Editing an antibody Fv against a Halorubrum HTH domain-containing protein

The target is an HTH domain-containing protein from Halorubrum: MSDTRQNFLTVLTSIAVWTEEQRRGFTVSELAEHTYGVSERTVRRCVRDLQQDGFVKKREDGLYYPLMTIQPSIFHP

The starting Fv, with VH and VL each numbered sequentially: VH: QVQLQQSGAELVKPGASVKLSCTPSGFTLNVFFLQWVKQRPEQGLEWIGRIAPRFGDIKYDPKFQGKATITADTSSNTAYLQLSSLTSEDTAVYYCASPNLLNYNLIALAYWGQGTTVTVSS VL: DIEMTQSPSSLGVSVGEKVTMSCKSSQNLRGSTYGKNFLAWYQQKPGQSPKLLIYWTDYRESGVPDRFTGTGSGTDFTLTISSVKAEDLAVYYCQQSSNGLLTFGAGTKLELK

Predicted structure:
């Protein structure tokens, strides 16, 4: 698996964890601080691309929100 | 096992409206994009639109704006596709579908309903 | 607006034959941040719902036999069946996503000779 794809999957996991734990949107800086092993530049790029593809939306409060949930627990009730 | 259960076949007259339903089992609507796809007899797949029920965010293919209305009712765990002003061009099988977010498959439709046949008879 | 062009529209094959079918987009598909382009392949047998085969250009969905292989990048994508079985008779669709909009190709119909 390329480092690019691994970084992207790590960022997606961080978004999922943030959504569960914080129950609010995130800034790129906040997400990056909680994304182990991935630079803030890479996190910013991933969030930008997710926003462009319609998976994440920046709201009027300045925070990013996922438009879908990425939660392994959905399939392990 | 995730499954998408769709409502039964519809036989309708031109000019009427119809409302189709899609009910997931094994998960709640708040967690997925729910997509609608049209397939005319012996023809290809056409994406209609999707809803992200968590925030009520909806996108449509421009060809279906004004024809299709996508909604969801999280209390009944059901998504709906309403088709208005029906013509013979609306005769098709309509599928609901969703991605499998657990394997980070954001763009591909891993789960498909059985399809609902709508027949517009003149 | 991205167009997806599949070729050939239909293809006659014998059991055991290697089959290759093409999917081309009118624009480069996004995927550099994701490591691969967001392109999927589906199989639809008569009277059935579509079934996901391949996502992210070359990842096989769980339960899909390894005779199915996706390749490609940018604008040119290929689905290969290394040794066709009778159960592979179906229509195959490619699908992309861009700016939250999904587009399917018109399909390639696989038939036995």
């Amino acid at each position: 698996m390329s480092d690019t794809r691994q970084n992207f999957l790590t960022v997606l996991t961080s978004i999922a964890v943030w959504t569960e734990e914080q129950r609010r949107g995130f800034t790129v800086s906040e997400l990056a601080e909680h994304t182990y092993g991935v630079s803030e530049r890479t996190v910013r790029r991933c969030v930008r691309d997710l926003q462009q593809d319609g998976f994440v939306k920046k709201r009027e409060d300045g925070l990013y929100y996922p438009l879908m949930t990425i939660q392994p627990s959905i399939f392990h009730p | 096992q995730v499954q998408l259960q769709q409502s039964g076949a519809e036989l309708v007259k031109p000019g009427a409206s119809v409302k189709l339903s899609c009910t997931p089992s094994g998960f709640t609507l708040n967690v997925f994009f729910l997509q609608w796809v049209k397939q005319r007899p012996e023809q290809g797949l056409e994406w209609i639109g999707r809803i992200a029920p968590r925030f009520g965010d909806i996108k449509y293919d421009p060809k279906f704006q004004g024809k299709a209305t996508i909604t969801a009712d999280t209390s009944s765990n059901t998504a709906y596709l309403q088709l208005s002003s029906l013509t013979s061009e609306d005769t098709a099988v309509y599928y609901c579908a969703s991605p499998n977010l657990l394997n980070y498959n954001l763009i591909a439709l891993a789960y498909w309903g059985q399809g609902t046949t709508v027949t517009v008879s003149s | 607006d991205i167009e997806m062009t599949q070729s050939p529209s239909s293809l006659g094959v014998s059991v055991g034959e290697k089959v290759t079918m093409s999917c081309k987009s009118s624009q480069n598909l996004r995927g550099s941040t994701y490591g691969k382009n967001f392109l999927a392949w589906y199989q639809q047998k008569p009277g059935q719902s579509p079934k996901l085969l391949i996502y992210w250009t070359d990842y096989r969905e769980s339960g899909v036999p390894d005779r199915f292989t996706g390749t490609g990048s940018g604008t040119d994508f290929t689905l290969t069946i290394s040794s066709v079985k009778a159960e592979d008779l179906a229509v195959y669709y490619c699908q992309q996503s861009s700016n939250g909009l999904l587009t399917f190709g018109a399909g390639t119909k696989l038939e036995l000779k």

All structures and binding changes described here are computational predictions, not measurements.

1. VH V31A + VL G100R lowers predicted affinity relative to the starting design, which serves as the reference until a variant improves on it. VH Val31, in CDR-H1, rests against target Thr69, while VL Gly100, in CDR-L3, only grazes target Gln52 and Asp53. The edits shrink the first residue and give the second a long, charged side chain. The variant cannot be placed reliably on the target, and this trial alone cannot apportion the loss.

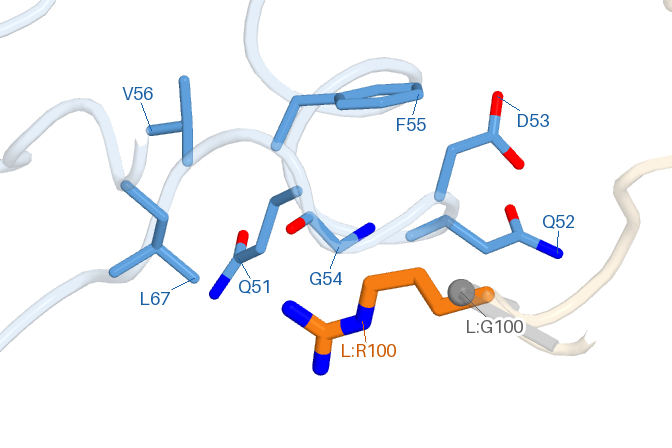
VL G100R near target Gln52 and Asp53, overlaid on the reference pose, with the old residue gray, the new side chain orange and target residues blue. Here and below, any dashes link polar atoms that lie close in one sampled model; some don't hold up in repeat predictions, and the text doesn't count them.

2. With VH F55K, predicted binding is weaker. In CDR-H2, the ring of VH Phe55 lies against target Arg59, Tyr65 and Leu67. The lysine's contacts are uncertain, but it offers no flat surface for packing and would bring a positive charge near target Arg59. Either could account for the loss.

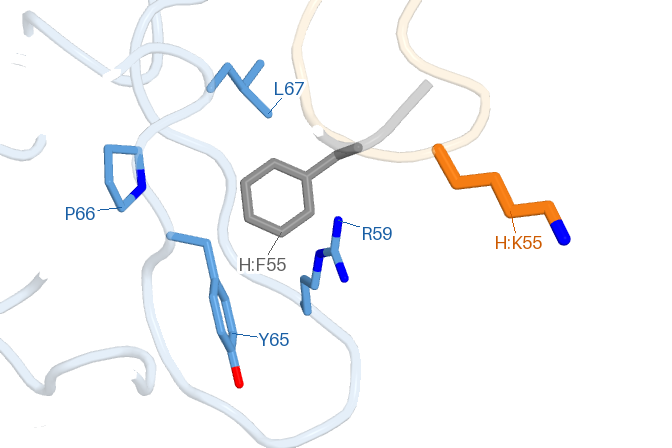
VH F55K overlaid on the reference pose, beside target Arg59, Tyr65 and Leu67.

3. VH V31Y + VH D57W is predicted to destabilize the complex greatly. VH Asp57, in CDR-H2, forms a salt bridge with target Lys57 and touches target Leu67. Tryptophan cannot keep that charge pair, and tyrosine adds bulk where VH Val31 meets target Thr69. No dependable pose emerges, so the lost salt bridge is only one plausible cause.

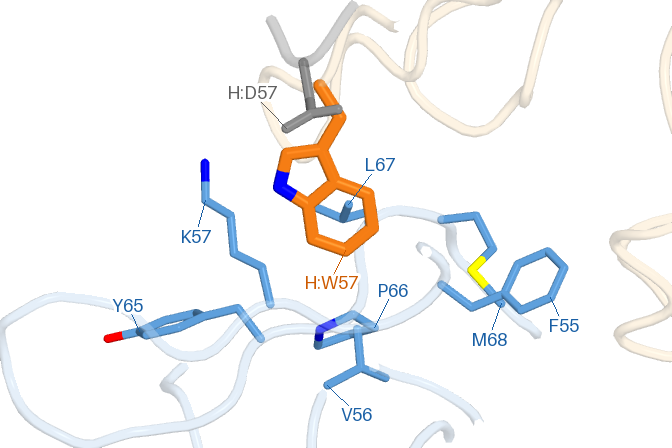
VH D57W overlaid on the reference pose, near target Lys57 and Leu67.

4. After VH I107R, predicted affinity falls. VH Ile107, in CDR-H3, makes a nonpolar contact with target Phe55. The variant's pose is unresolved, but a long, charged side chain probably fits poorly beside that ring.

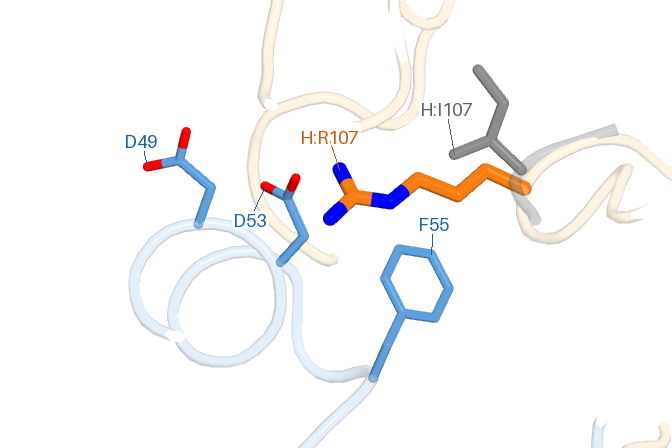
VH I107R overlaid on the reference pose, with target Asp49, Asp53 and Phe55.

5. VL Y59D leaves predicted binding about the same. VL Tyr59, in CDR-L2, lies along target Arg5 and hydrogen bonds to it, and aspartate replaces these contacts with a salt bridge. Meanwhile, VL Thr33 and Tyr34 lose packing against target Asp49, and VL Tyr34 loses its hydrogen bond to that residue's backbone. The new charge pair may simply offset these losses. The edit is not kept.

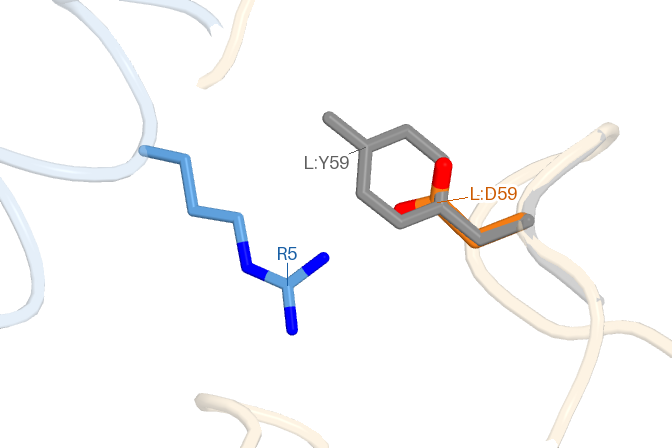
VL Y59D beside target Arg5, with the reference binder overlaid on the new pose.

6. VH A52L makes predicted binding much weaker. The methyl group of VH Ala52, in CDR-H2, sits against target Leu67, which VH Phe33, Phe55 and Asp57 also contact. There is no trustworthy pose to inspect, but such a crowded spot likely lacks room for leucine.

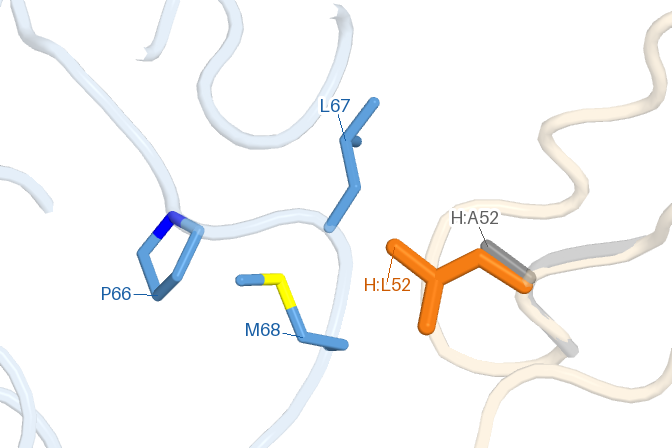
VH A52L overlaid on the reference pose, facing target Pro66, Leu67 and Met68.

7. With VL G100R alone, predicted affinity falls, so this half of trial 1 is unfavorable by itself. Arginine might seem a natural partner for nearby target Asp53, yet the variant finds no convincing binding mode. CDR-L3 may need glycine's small size or backbone freedom where it brushes target Gln52 and Asp53. The starting design remains the reference.

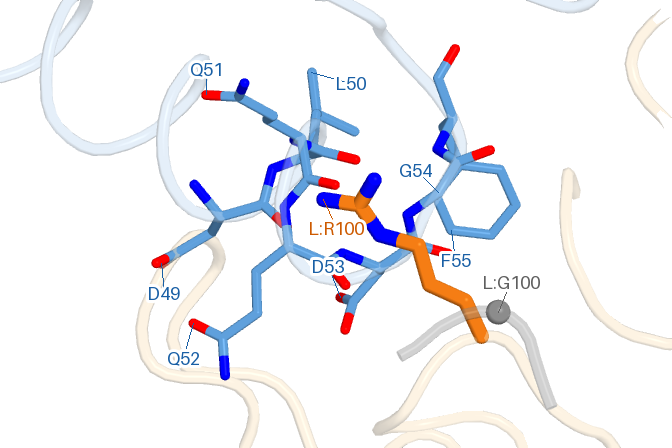
VL G100R overlaid on the reference pose, along target Asp49 through Phe55.

8. VL S97I raises predicted affinity sharply. VL Ser97, in CDR-L3, has no consistent contact with the target, whereas isoleucine reaches target Phe55. Further packing appears elsewhere: VL Phe38 meets target Phe8 and Phe55, and VH Tyr104 meets target Pro72. Replacing a small polar group with a branched hydrocarbon appears to complete a hydrophobic cluster around target Phe55. This variant becomes the reference.

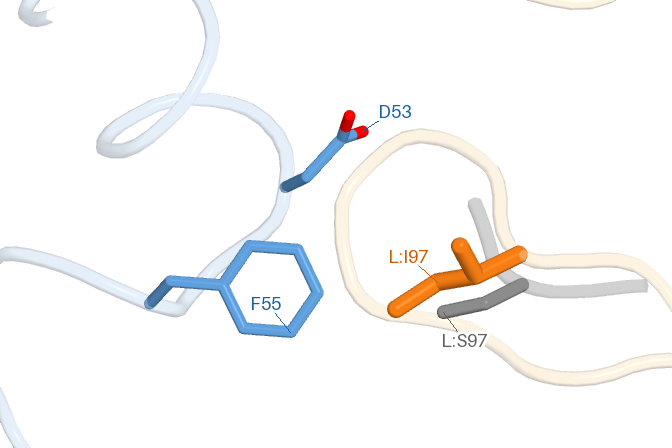
VL S97I beside target Asp53 and Phe55.

9. With VH A52S + VH L106E, predicted binding is far weaker. VH Leu106, in CDR-H3, nestles against target Leu12 and Phe55, and VH Ala52 touches target Leu67. Both edits put polar groups at nonpolar contacts. Burying glutamate's charge is probably costly, but the variant has no reliable pose and neither edit is tested alone.

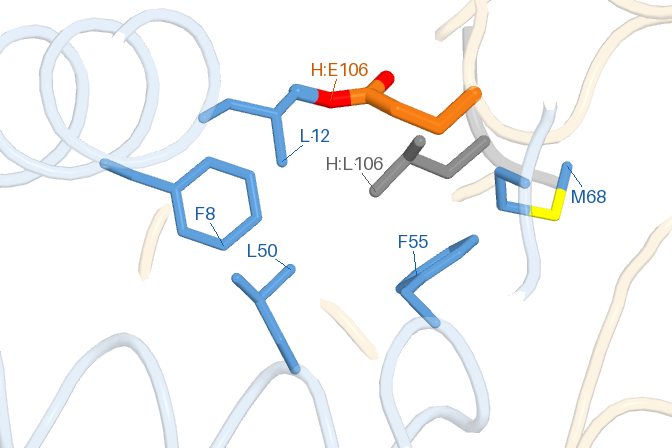
VH L106E among target Phe8, Leu12, Leu50, Phe55 and Met68.

10. VH F55H has little effect on predicted affinity. Histidine keeps the contact with target Leu67 and exchanges packing against target Arg59 and Tyr65 for hydrogen bonds to that arginine and the backbone of target Pro66. Elsewhere, packing is lost between VH Leu101 and target Thr69, and between VL Tyr34 and target Asp53. A polar ring seems a roughly even trade here, and the reference keeps phenylalanine.

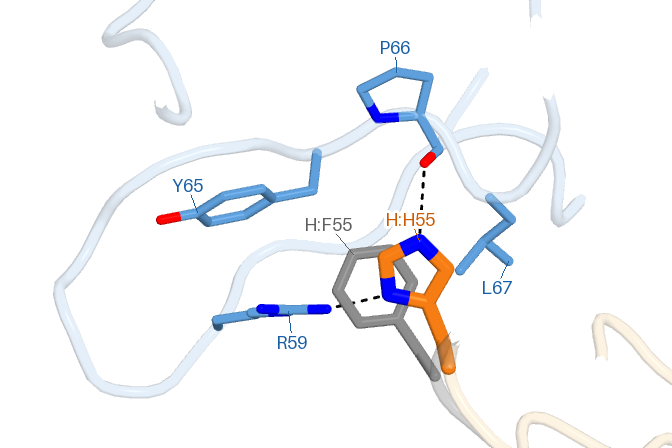
VH F55H with target Arg59, Tyr65, Pro66 and Leu67.

11. After VL F38L, predicted binding is essentially unchanged. VL Phe38, in CDR-L1, spans target Phe8 and Phe55, while leucine reaches only the latter. VH Leu106 gains a contact with target Met68, and VL Tyr34 loses its packing against target Asp53. A smaller hydrophobic side chain seems sufficient at this position, but the edit is not carried forward.

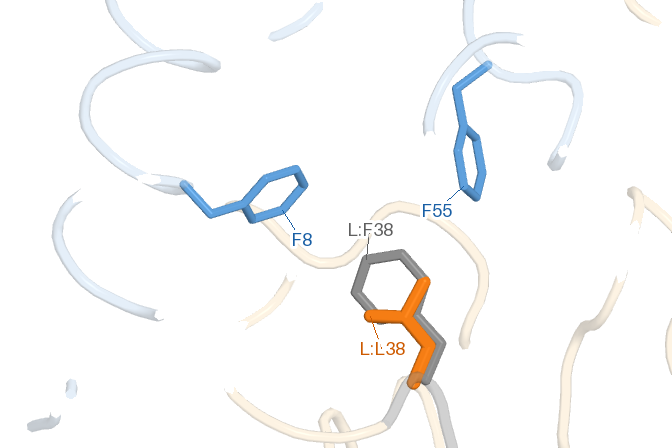
VL F38L next to target Phe8 and Phe55.

12. VH I107L is predicted to destabilize the complex. Both isoleucine and leucine lie against target Phe55, so the contacts do not explain the difference. The two are the same size but branch differently, which may matter if space is tight.

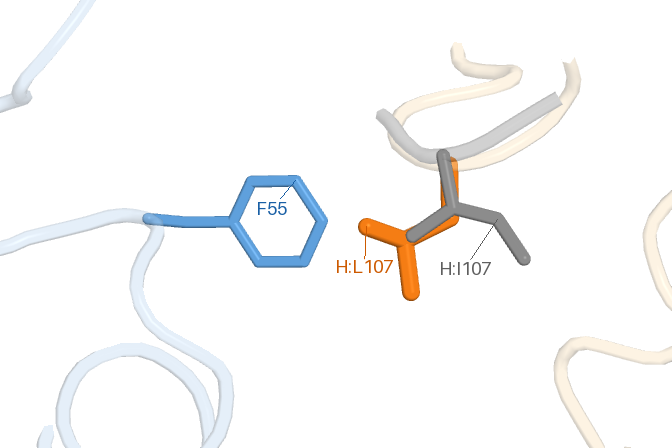
VH I107L beside target Phe55.

13. With VH F55Y + VH L106S, predicted affinity falls steeply, and the pose becomes uncertain. Tyrosine adds a hydroxyl to the ring that meets target Arg59, Tyr65 and Leu67, while serine removes the hydrocarbon that covers target Leu12 and Phe55. As in trial 9, a large loss accompanies a polar replacement of VH Leu106. That pattern suggests the leucine matters, although a second edit clouds each result.

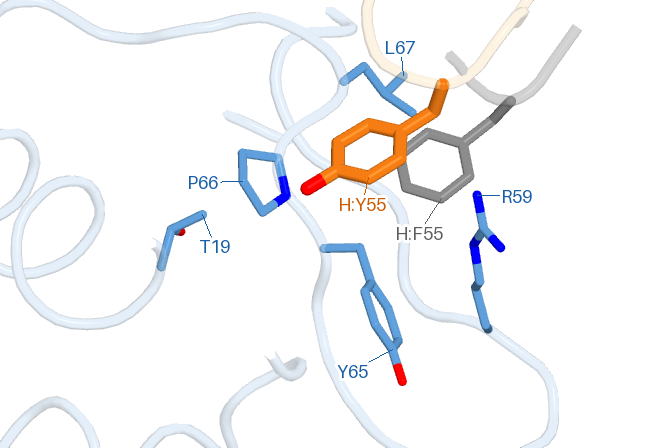
VH F55Y near target Arg59, Tyr65 and Leu67.

14. VH V31S + VL T33S makes predicted binding stronger. VH Ser31 keeps valine's backbone-to-backbone hydrogen bond with target Thr69 and replaces its packing with a further hydrogen bond. In CDR-L1, VL Ser33 retains threonine's packing against target Arg45 and Cys46 and its hydrogen bond to target Asp49, while packing against that aspartate gives way to a hydrogen bond from the serine's backbone. VL Ile97 now touches target Asp53, and VL Asn99 hydrogen bonds to target Gln52, although VH Leu101 and VL Arg30 lose some packing. Small hydroxyl side chains plausibly suit these polar partners, but neither edit can be credited separately. Both enter the reference.

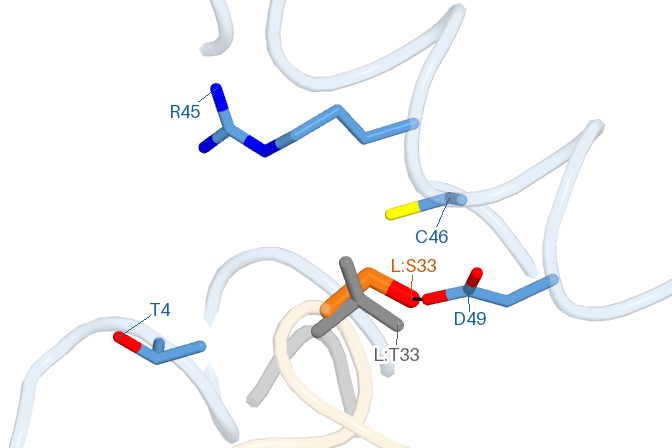
VL T33S with target Thr4, Arg45, Cys46 and Asp49.

15. VH I107A is predicted to stabilize the complex. Isoleucine packs against target Phe55, whereas alanine hardly reaches it, so no added contact explains the gain. Since arginine and leucine both fare worse than isoleucine, one reading is that this position is cramped. Alanine may relieve the crowding while VL Ile97 and other residues cover the target's ring. This variant becomes the reference.

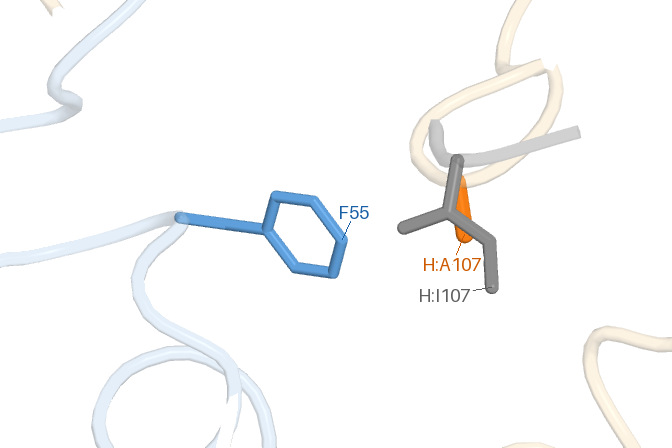
VH I107A beside target Phe55.

16. With VH F32L, predicted affinity holds about level. This CDR-H1 residue only skims target Met68, as either phenylalanine or leucine, which probably explains the tolerance. VH Arg54 gains a contact with the same methionine, without clear benefit, and the edit is not kept.

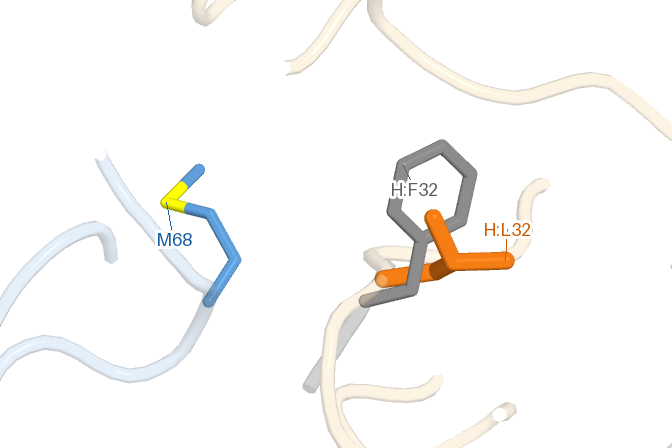
VH F32L near target Met68.

17. VH F55H + VH L102S leaves predicted binding much as it is. Histidine again gives up some packing, hydrogen bonds to target Arg59 and the backbone of target Pro66, and stays against target Leu67. VH Leu102, in CDR-H3, lies at the fringe of target Gln71, Pro72 and Ser73, and serine is similarly peripheral, so there may be little to lose. VH Ser31 loses its side-chain hydrogen bond with target Thr69. Neither edit is adopted.

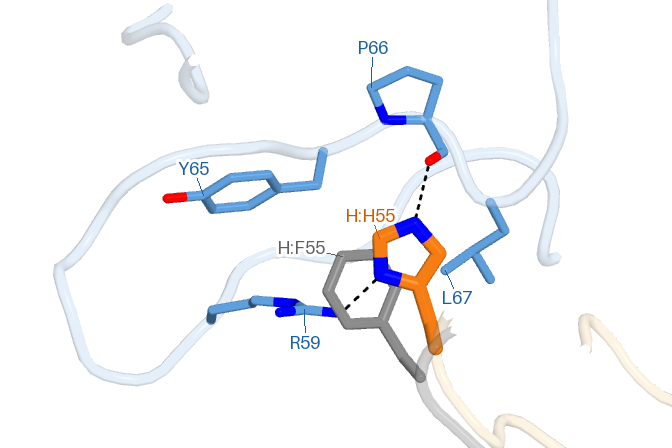
VH F55H facing target Arg59, Tyr65, Pro66 and Leu67.

18. VH F55V lowers predicted affinity. Valine still touches target Leu67 but loses target Arg59 and Tyr65, and it lacks histidine's compensating hydrogen bonds. Together with the lysine and histidine results, this suggests that the position favors a flat ring long enough to span the patch.

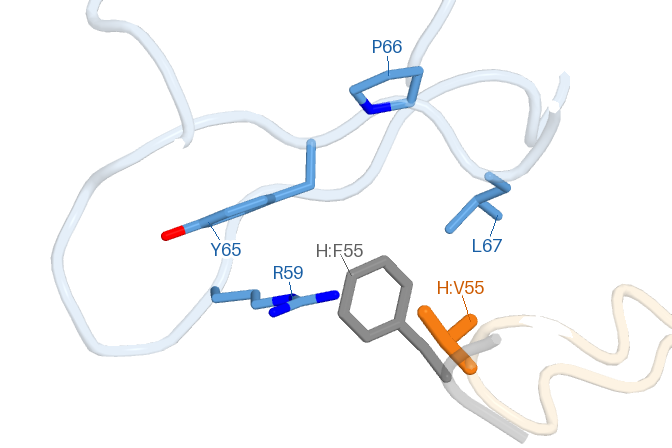
VH F55V with target Arg59, Tyr65, Pro66 and Leu67.

The best design overall comes from trial 15 and carries VH V31S + VH I107A + VL T33S + VL S97I. Its predicted binding is far stronger than that of the starting design, and its interface is modelled with confidence.

Its sequence: VH: QVQLQQSGAELVKPGASVKLSCTPSGFTLNSFFLQWVKQRPEQGLEWIGRIAPRFGDIKYDPKFQGKATITADTSSNTAYLQLSSLTSEDTAVYYCASPNLLNYNLAALAYWGQGTTVTVSS VL: DIEMTQSPSSLGVSVGEKVTMSCKSSQNLRGSSYGKNFLAWYQQKPGQSPKLLIYWTDYRESGVPDRFTGTGSGTDFTLTISSVKAEDLAVYYCQQISNGLLTFGAGTKLELK

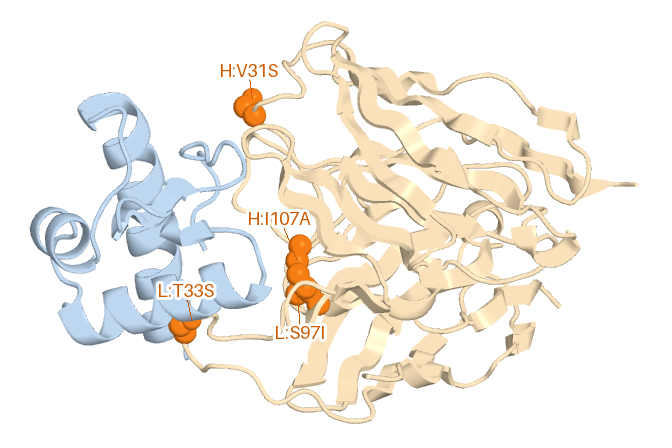
The whole final complex, with the target pale blue, the binder pale orange and the side chains from VH V31S + VH I107A + VL T33S + VL S97I as orange spheres.

The predictions favor a binder that covers the target's nonpolar surface without crowding it. VH Phe33, VH Leu106, VL Phe38 and VL Ile97 surround target Phe55, and the hydrophobic side chain at VL position 97 gives the largest predicted gain. Leucine also serves at VL position 38, while VH position 107 does best with alanine among the residues tried. VH Tyr104 and VL Trp56, neither of them edited, extend the packing over target Phe8, Leu9 and Leu12.

Around target Leu67, the predictions favor a small residue at VH position 52 and a ring, phenylalanine or histidine, at VH position 55. The salt bridge from VH Asp57 to target Lys57 is probably worth keeping. At the polar contacts, serines at VH position 31 and VL position 33 are favored as a pair, hydrogen bonding to target Thr69 and Asp49. In the final model, VL Tyr34 and Asn99 add hydrogen bonds around target Gln52 and Asp53, and VL Asp58 pairs with target Arg5.

The predictions argue against bulk at VH positions 52 and 107, lysine or valine at VH position 55, and arginine in place of VL Gly100. Polar replacements of VH Leu106 also look unfavorable, although that evidence comes only from paired edits.